# Tuning a minibinder against a resolvase helix-turn-helix protein

The starting design is a 69-residue minibinder with four helices, modelled against a resolvase HTH domain-containing protein from Rhodanobacteraceae. Every structure and every effect on binding described here comes from computation, not experiment.

Target sequence: MPVDGWERYKDLDHETQRQVKGIVKGRIRGGDFPSISETVGLSAHHVSHYIHILRIPTTNAFRMRRLAKLYCQGLSAPEVAQRMGLTVRAVNVLRGHLRLPPFPRQKHRMKLSVPGHPGLTVRQVAEKLGVSRQTVYNRIPAAQRSIETTP

Starting binder: MSKEIEELAKKLFKEVYKVSGNEEKAKKMVEYWIEYYKKSGKILENLKRIYYSLKYVQKLPYKKFDKFE

Folding the sequences together gives this model.
């Protein structure tokens, strides 16, 4: 009968449990073994050992499960990317592996505020100024732009 | 819509509802998938792929470690 890795984890002392939490977080975020090793203060050999005996899932397995959950909650690709710490491209690769259709488009684009043109959409400002929508979009502060845009 | 597609849509709804916790969102997601694949001519095949993908990720072991996100 296979031993449940979670049950083994619960039997570890608190220091080791803390190190294992760090290993799991590193794997979820896609860290390689040297990066995880440095973060948790263990050799790569010890990191590998704990992954093996606790049967800690691969980065891909964690990511597939989390992507499926967030996708089913109706989040957009940028929202999922932000929550998973991935690029939108990486999120869409995972979606493709699961054979899921493209993320649903947001019903309404996030309302972006263009400096100097309150109450106008990006499209309306572009028409008013006689420039492309991309030119108007580039005038919006980077923090506001990075929250969400649809591709 | 064929009887097979309707039955599969019910299965898909249950799987999505398990994760979303929201009946209306689950219904809209399944409707979106049906509409998306309506033009492909392989709607049943593609919905089956989604269903098995959702079942696959639910069967992945050691879900308790997901808590350490």
């Amino acid at each position: 009968m296979p031993v449940d890795g979670w049950e083994r984890y619960k039997d570890l002392d608190h220091e080791t449990q803390r190190q294992v939490k760090g290993i799991v977080k590193g794997r979820i975020r896609g860290g390689d073994f040297p990066s995880i090793s440095e973060t948790v203060g263990l050799s790569a050999h010890h990191v590998s050992h704990y992954i093996h005996i606790l049967r800690i899932p691969t980065t891909n397995a964690f990511r597939m499960r989390r992507l499926a959950k967030l996708y089913c909650q109706g989040l957009s690709a940028p929202e999922v990317a932000q929550r998973m710490g991935l690029t939108v491209r990486a999120v869409n690769v995972l979606r493709g592996h699961l054979r899921l259709p493209p993320f649903p488009r947001q019903k309404h684009r996030m309302k972006l505020s263009v400096p100097g043109h309150p109450g106008l959409t990006v499209r309306q400002v572009a028409e008013k100024l006689g420039v492309s929508r991309q030119t108007v979009y580039n005038r919006i502060p980077a923090a506001q732009r990075s929250i969400e845009t649809t591709p | 819509m064929s009887k097979e597609i309707e039955e599969l849509a019910k299965k898909l709804f249950k799987e999505v509802y398990k994760v979303s916790g929201n009946e209306e969102k689950a219904k809209k997601m399944v409707e979106y998938w049906i509409e998306y694949y309506k033009k492909s001519g392989k709607i049943l095949e593609n919905l089956k792929r989604i269903y098995y993908s959702l079942k696959y990720v639910q069967k992945l072991p050691y879900k308790k470690f997901d808590k350490f996100e």

The binder's first three helices lie against the target's Ala68 to Gln73 and Leu98 to Pro104. Its fourth helix sets Phe65 and Phe68 into a largely hydrophobic patch around the target's Trp6, Tyr9 and Val24, while its Asp66 and Glu69 pair with the target's Arg65 and Arg66.

Each trial mutates the reference, the best design so far. Mutations always refer to the binder, and the residues they contact belong to the target.

## 1. Y62E/K64M

The binder's Tyr62, in the loop before helix 4, touches the target's Asp4, Gly5, Arg55 and Pro57; its Lys64 rests on Trp6. The variant's predicted affinity stays about level with the reference. Glu62 gains a salt bridge to Arg55 and backbone hydrogen bonds to Gly5 and Trp6, perhaps offset by repulsion from Asp4. Met64 keeps the Trp6 contact.

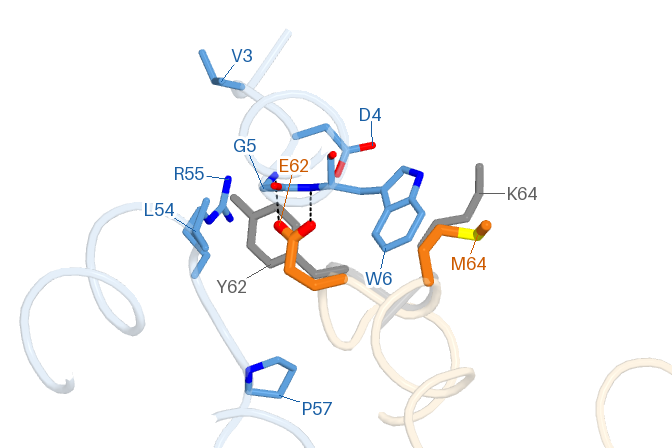
Y62E/K64M near the target's Asp4, Gly5, Trp6 and Arg55, with old side chains gray, new ones orange and target residues blue. Throughout, dashed lines are the polar contacts of just the one model drawn; only those that persist from model to model count as bonds in the text.

## 2. K63W/D66P

In helix 4, the binder's Lys63 touches the target's Arg65, and its Asp66 forms a salt bridge with that arginine. According to the prediction, the variant binds about as well as the reference. Trp63 reaches the patch around Tyr9, Val24 and Ile56, but Pro66 makes no lasting contact and the binder's Tyr62 loses several. Gains and losses may cancel.

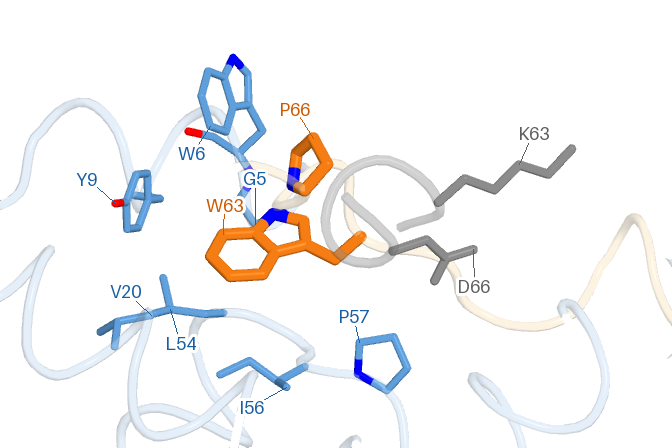
K63W/D66P beside the target's Tyr9, Leu54, Ile56 and Pro57.

## 3. M29I/F65W/F68Y

The binder's Met29, in helix 2, touches the target's Tyr71, Cys72 and Pro104, while its Phe65 and Phe68 share the Trp6 patch. With these mutations, the modelled binder holds on about as firmly. Ile29 keeps only Tyr71, Trp65 fits the patch, and Tyr68 hydrogen-bonds to Tyr9. The patch seems to accept larger aromatics.

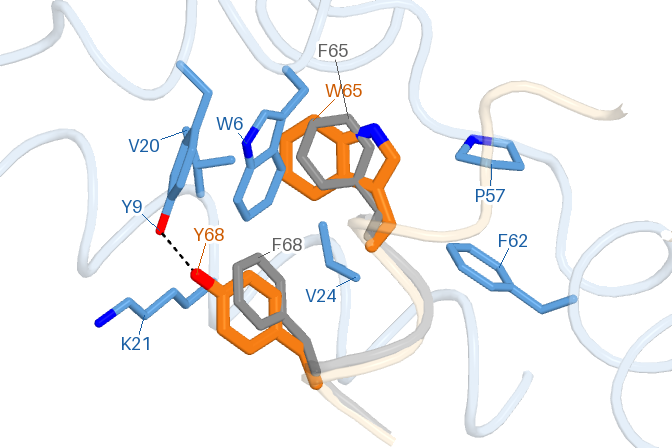
F65W/F68Y among the target's Trp6, Tyr9, Val24 and Phe62.

## 4. S20Y/K64Y

The binder's Ser20, in helix 1, meets the target's Gln73, and its Lys64 meets Trp6. Predicted affinity remains near the reference. Tyr20 lies against Cys72 instead, and Tyr64 stays on Trp6, so the added rings find little extra surface.

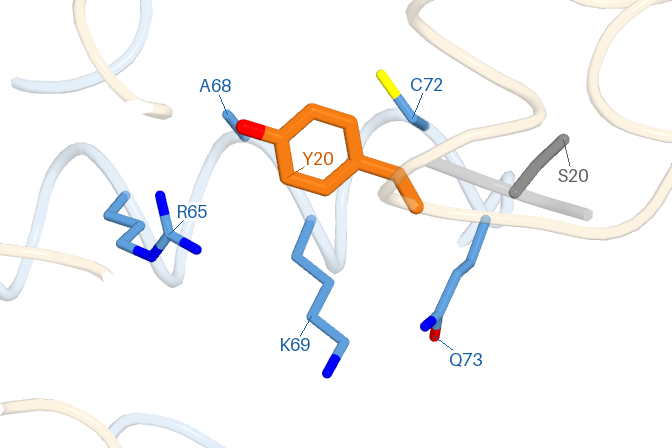
S20Y near the target's Lys69, Cys72 and Gln73.

## 5. P61S/K64R/F68Y

The binder's loop residue Pro61 grazes the target's Pro57 and Arg65, while its Lys64 and Phe68 both touch Trp6. The prediction puts this variant on a par with the reference. Ser61 has no stable partner, Tyr68 keeps only Trp6 and Lys21, and Arg64 stays on Trp6. Position 64 appears undemanding, since every side chain tried makes that contact.

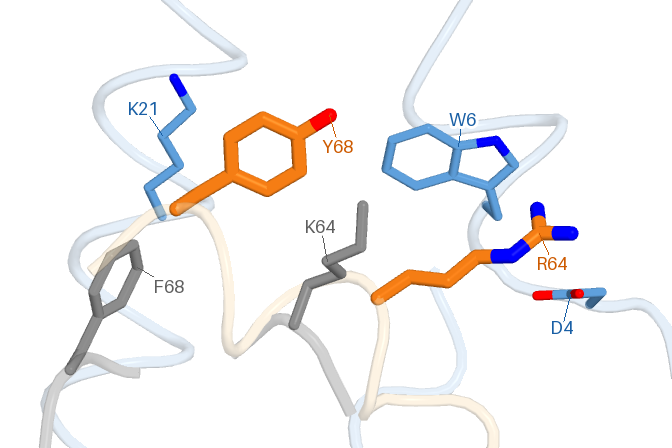
F68Y/K64R by the target's Trp6 and Lys21, with the old binder superimposed on the new pose.

## 6. S20R/Y32F/E69V

The binder's Ser20 touches the target's Gln73. Its Tyr32, in helix 2, lies on Pro101 and Pro104 and hydrogen-bonds to the Pro102 backbone; its terminal Glu69 pairs with Arg66. With these mutations, the binder is predicted to hold less firmly. Arg20 hydrogen-bonds to the Gln73 backbone, but Phe32 keeps only Pro101 and Val69 loses the salt bridge. The binder's Val16 also leaves Cys72. No single loss can be blamed.

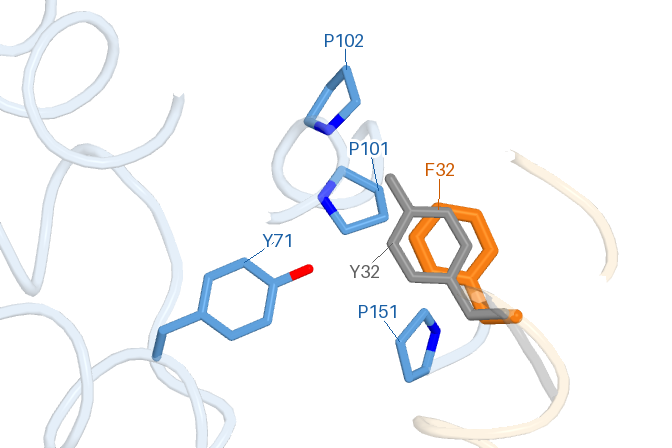
Y32F near the target's Tyr71, Pro101 and Pro102, with the old binder superimposed on the new pose.

## 7. V57L/E69L

The binder's Val57, in helix 3, sits against the target's Arg65, Ala68 and Leu98, and its Glu69 against Ile28 and Arg66. Computed affinity stays about level. Leu57 trades Ala68 for Met64, and Leu69 touches both old partners without a salt bridge, suggesting that the charge pair is dispensable.

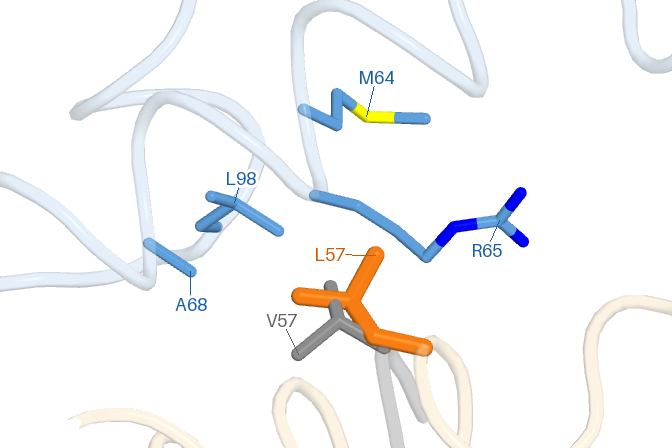
V57L among the target's Met64, Arg65, Ala68 and Leu98.

## 8. Y56Q/E69A

The binder's Tyr56, in helix 3, only brushes the target's Met64, while its Glu69 pairs with Arg66. According to the prediction, binding is essentially unchanged. Gln56 makes no lasting contact and Ala69 hardly reaches Ile28 or Arg66, so both positions look peripheral.

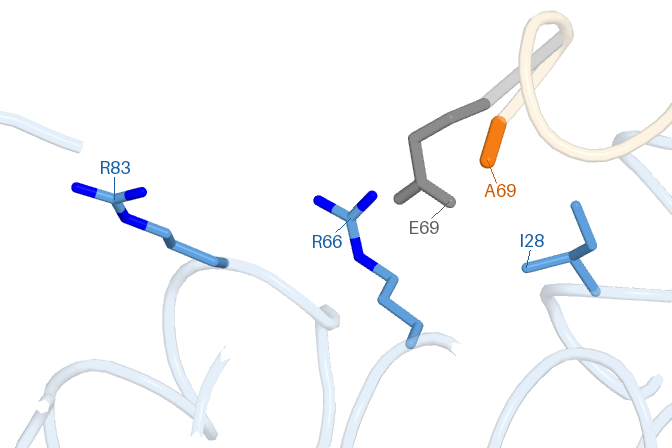
E69A beside the target's Ile28 and Arg66.

## 9. P61A/Y62A/F68Y

The binder's Pro61 grazes the target, its Tyr62 hydrogen-bonds to Arg55, and its Phe68 occupies the Trp6 patch. The modelled variant holds about as firmly as the reference. Ala61 touches Arg55, Ala62 keeps only Pro57, and Tyr68 again hydrogen-bonds to Tyr9. The ring at 62 appears replaceable.

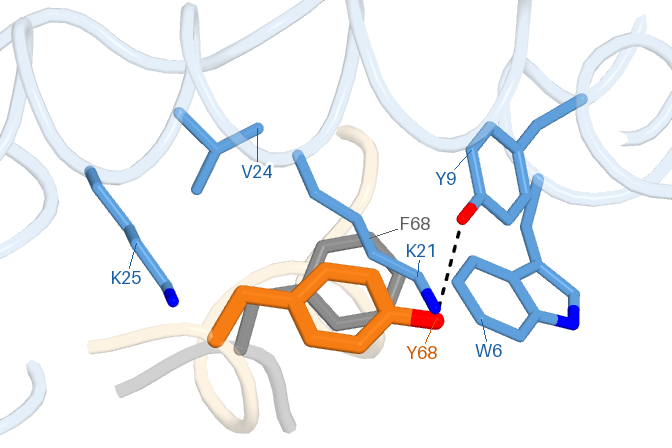
F68Y among the target's Trp6, Tyr9, Lys21 and Val24.

## 10. S20A/W33I/F65Y

The binder's Ser20 touches the target's Gln73. Its Trp33, in helix 2, hydrogen-bonds to Tyr71 and rests on Pro101, and its Phe65 fills the Trp6 patch. Predicted affinity rises above the reference, and this variant takes its place.

Ala20 touches both Cys72 and Gln73, with a backbone hydrogen bond to the latter, while Ile33 keeps only Pro101. Tyr65 stays in the patch and hydrogen-bonds to the Gly5 and Leu54 backbones. A hydroxyl that satisfies backbone groups beside a buried ring is a plausible gain, though none of the three mutations is tested alone.

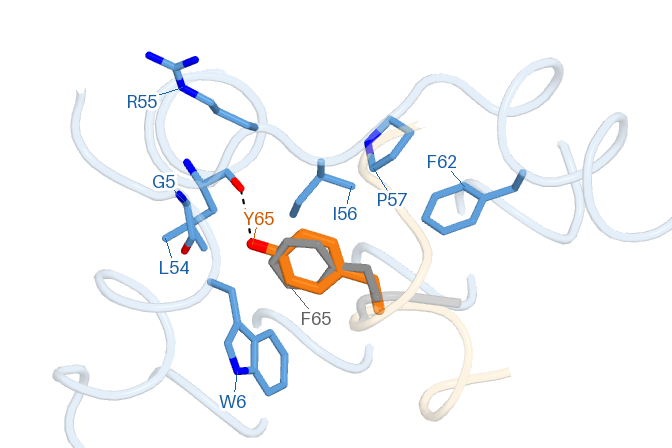
F65Y among the target's Gly5, Trp6, Leu54, Ile56 and Phe62.

## 11. Y36Q/Y62D

The binder's Tyr36, in helix 2, covers the target's Pro101 and Pro102, and its Tyr62 now touches Pro57 and Ala61. The prediction has the variant binding much like the new reference. Gln36 only skims Pro101, so this ring seems optional. Asp62 touches Arg55 and Pro57 but sits near the like-charged Asp4.

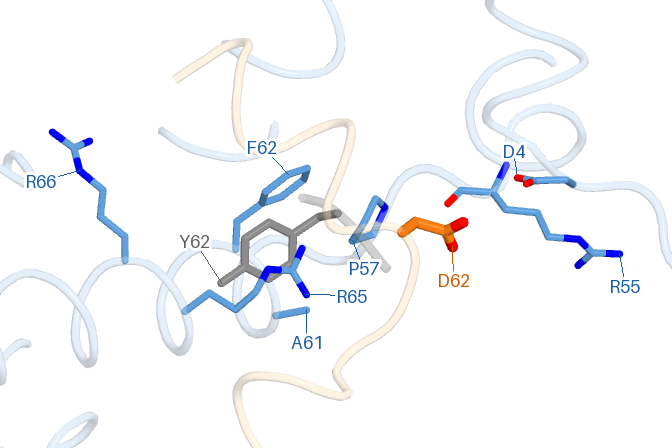
Y62D near the target's Asp4, Arg55 and Pro57.

## 12. I33V/L60Y/E69R

The binder's Ile33 rests on the target's Pro101, the backbone of its loop residue Leu60 hydrogen-bonds to Arg65, and its Glu69 pairs with Arg66. With these mutations, the computed hold is about as firm. Val33 keeps Pro101, Tyr60 loses steady contact, and Arg69 brings positive charge near Arg66. An exposed chain end may absorb such repulsion.

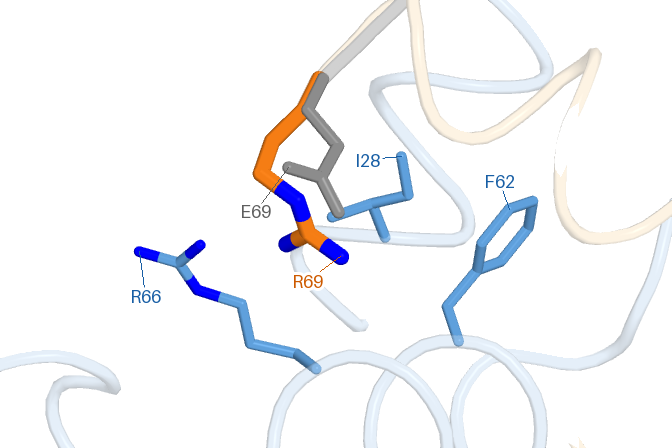
E69R near the target's Ile28, Phe62 and Arg66.

## 13. A20P/M29G

The binder's Ala20 and Met29 both touch the target's Cys72, with Ala20 also on Gln73 and Met29 on Tyr71 and Pro104. Predicted affinity sinks far below the reference. Pro20 loses its contacts, Gly29 scarcely reaches Cys72, and the binder's Val19 leaves Ala68 and Cys72. Proline and glycine both tend to destabilize helices, so the damage may involve shape as well as lost packing.

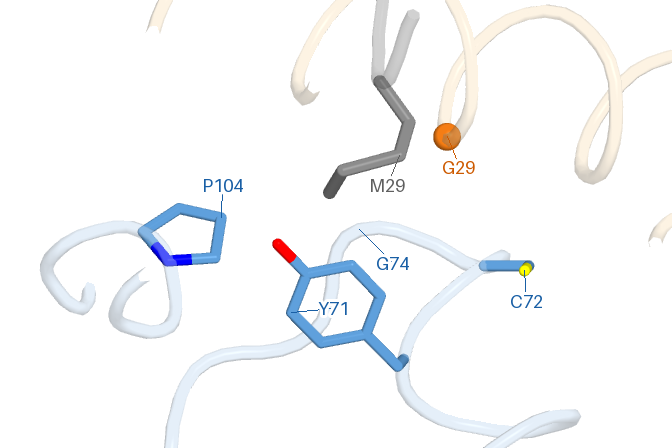
M29G near the target's Tyr71, Cys72 and Pro104.

## 14. V19T/E69N

The binder's Val19, in helix 1, lies against the target's Ala68, Lys69 and Cys72; its Glu69 pairs with Arg66. According to the prediction, binding hardly changes. Thr19 keeps every partner, probably because it resembles valine in shape, and Asn69 keeps only Ile28.

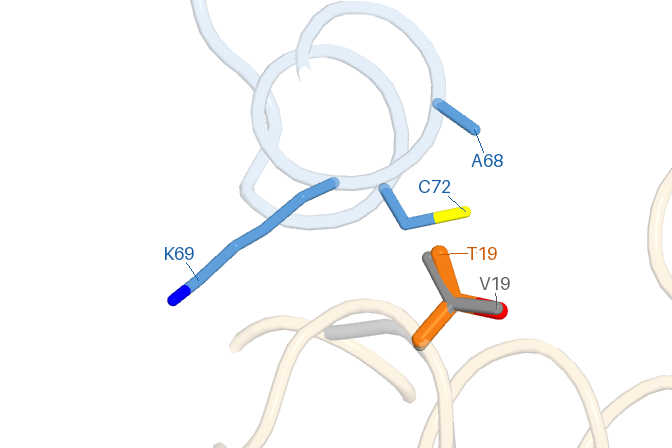
V19T against the target's Ala68, Lys69 and Cys72.

## 15. Y32F/Y62E

The binder's Tyr32 touches the target's Pro104 and hydrogen-bonds to the Pro102 and Phe103 backbones; its Tyr62 touches Pro57 and Ala61. With both mutations, the binder is predicted to hold more firmly, making this the new reference.

Phe32 gives up the hydrogen bonds but keeps Pro104. Glu62, though close to Asp4, hydrogen-bonds to the Gly5 and Trp6 backbones. These residues begin a target helix, where free amide groups suit a carboxylate, and glutamate may reach them where the shorter aspartate of trial 11 does not. Yet Y62E brings no gain in trial 1 and Y32F is part of a loss in trial 6, so context probably matters.

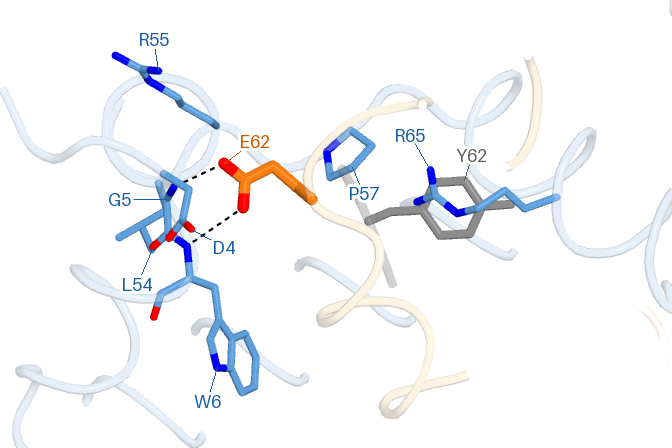
Y62E beside the target's Asp4, Gly5, Trp6 and Arg55.

## 16. K28M/R49L/E62L

The binder's Lys28, in helix 2, has no regular partner. Its Arg49, in helix 3, hydrogen-bonds to the target's Arg99 backbone, and its Glu62 to those of Gly5 and Trp6. Predicted affinity falls far below the reference. The variant cannot be placed reliably, so its contacts are unknown. Leucine side chains cannot form these hydrogen bonds, which is one possible cause.

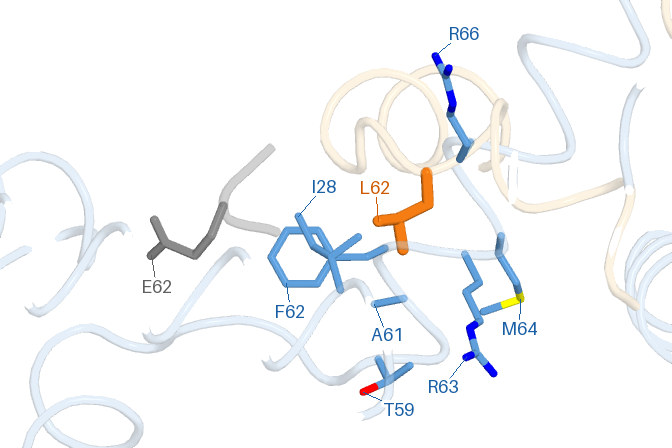
E62L near the target's Ala61, Phe62 and Arg66, with the variant superimposed on the earlier design's pose.

## 17. K25Y/E69R

The binder's Lys25, in helix 2, touches the target's Gln73, and its Glu69 pairs with Arg66. The prediction has the variant binding worse than the reference. Tyr25 stays on Gln73, but the binder's Ala20 no longer packs there, and Arg69 faces a like charge. Since E69R is tolerated in trial 12, crowding by Tyr25 is a suspect, although the background differs.

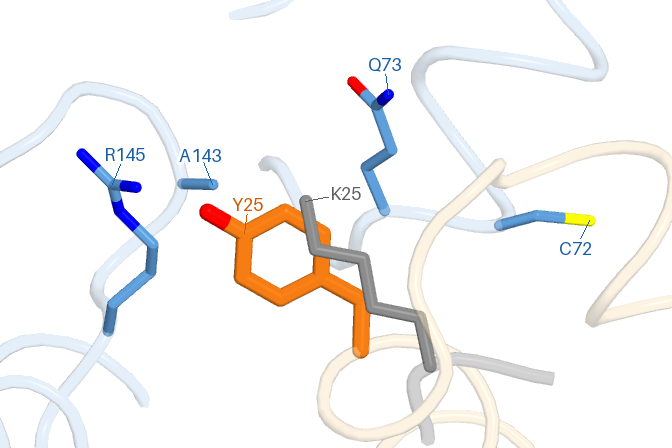
K25Y near the target's Cys72 and Gln73.

## 18. V16A/P61F/E62Y

The binder's Val16, in helix 1, touches the target's Cys72. Its Pro61 backbone hydrogen-bonds to Arg65, and its Glu62 caps the helix at Gly5. With these mutations, the modelled hold is far weaker. Ala16 hardly reaches Cys72, Phe61 lies on Arg65 without the hydrogen bond, and Tyr62 loses steady contact. The binder's Ala20 and Lys25 also leave Gln73, so disruption at two sites may explain the drop.

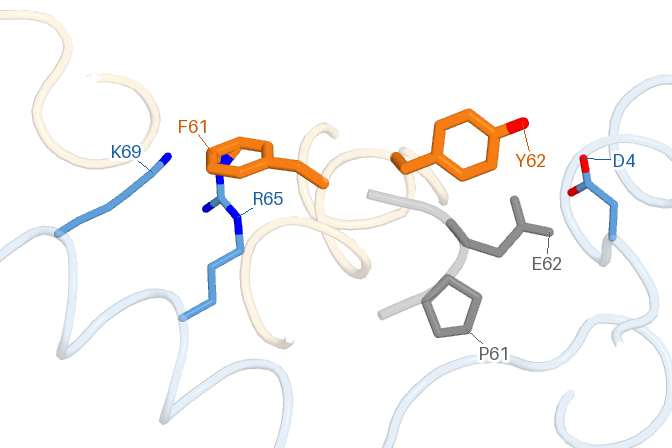
E62Y/P61F near the target's Asp4, Arg65 and Lys69, with the old binder superimposed on the new pose.

## 19. I33F/Y65F/E69M

The binder's Ile33 rests on the target's Pro101, its Tyr65 hydrogen-bonds to the Gly5 and Leu54 backbones, and its Glu69 pairs with Arg66. Predicted affinity drops below the reference. Phe33 adds Tyr71, Met69 trades the salt bridge for contact with Phe62, and Phe65 fills the patch without hydrogen bonds. This fits a useful hydroxyl at 65, though renewed bulk at 33 could also contribute.

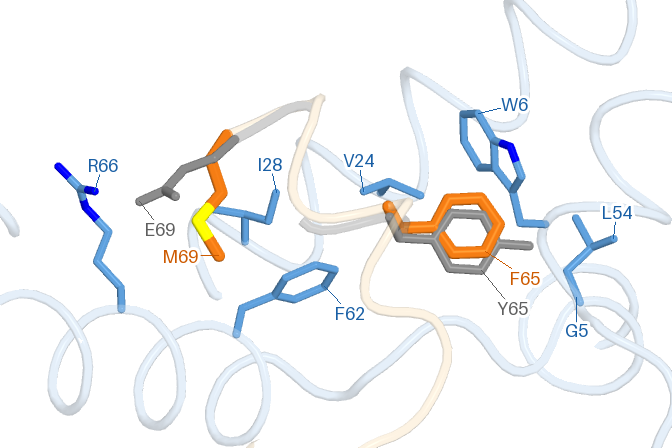
Y65F/E69M near the target's Gly5, Trp6, Leu54 and Arg66.

## What this target wants

The best design, from trial 15, carries S20A/Y32F/W33I/Y62E/F65Y. It is predicted to bind far better than the start, with a confidently modelled interface.

Final binder: MSKEIEELAKKLFKEVYKVAGNEEKAKKMVEFIIEYYKKSGKILENLKRIYYSLKYVQKLPEKKYDKFE

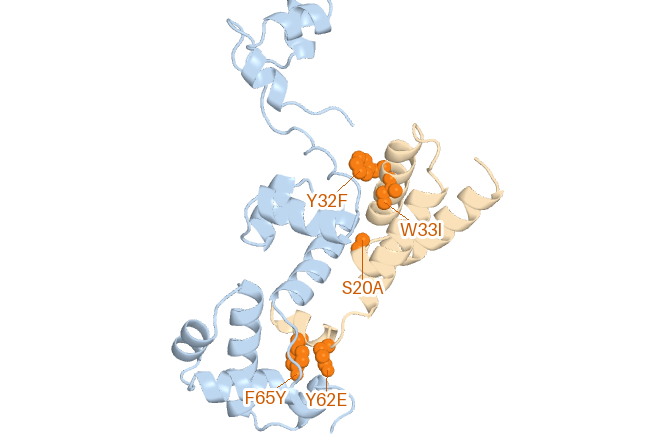
The final complex, with the target pale blue, the binder pale orange and the changed side chains as orange spheres.

The predictions favor aromatics at binder positions 65 and 68 in the target's Trp6 patch, preferably tyrosine at 65 to reach the backbone. Glutamate at 62 suits the neighboring helix start. Around the target's Cys72, they favor compact side chains at binder positions 16, 19 and 20, with methionine or isoleucine at 29. The target's proline-rich loop suits phenylalanine at binder position 32 and a branched aliphatic at 33, while the binder's Arg49 and Val57 hold on near Arg99 and Leu98. Binder positions 56, 64 and 69 look permissive.

The largest predicted losses argue against proline or glycine in the binder helices facing Cys72, thinning the packing there, and removing the backbone hydrogen bonds made by binder positions 49, 61 and 62. Because every trial combines mutations, these preferences remain inferences.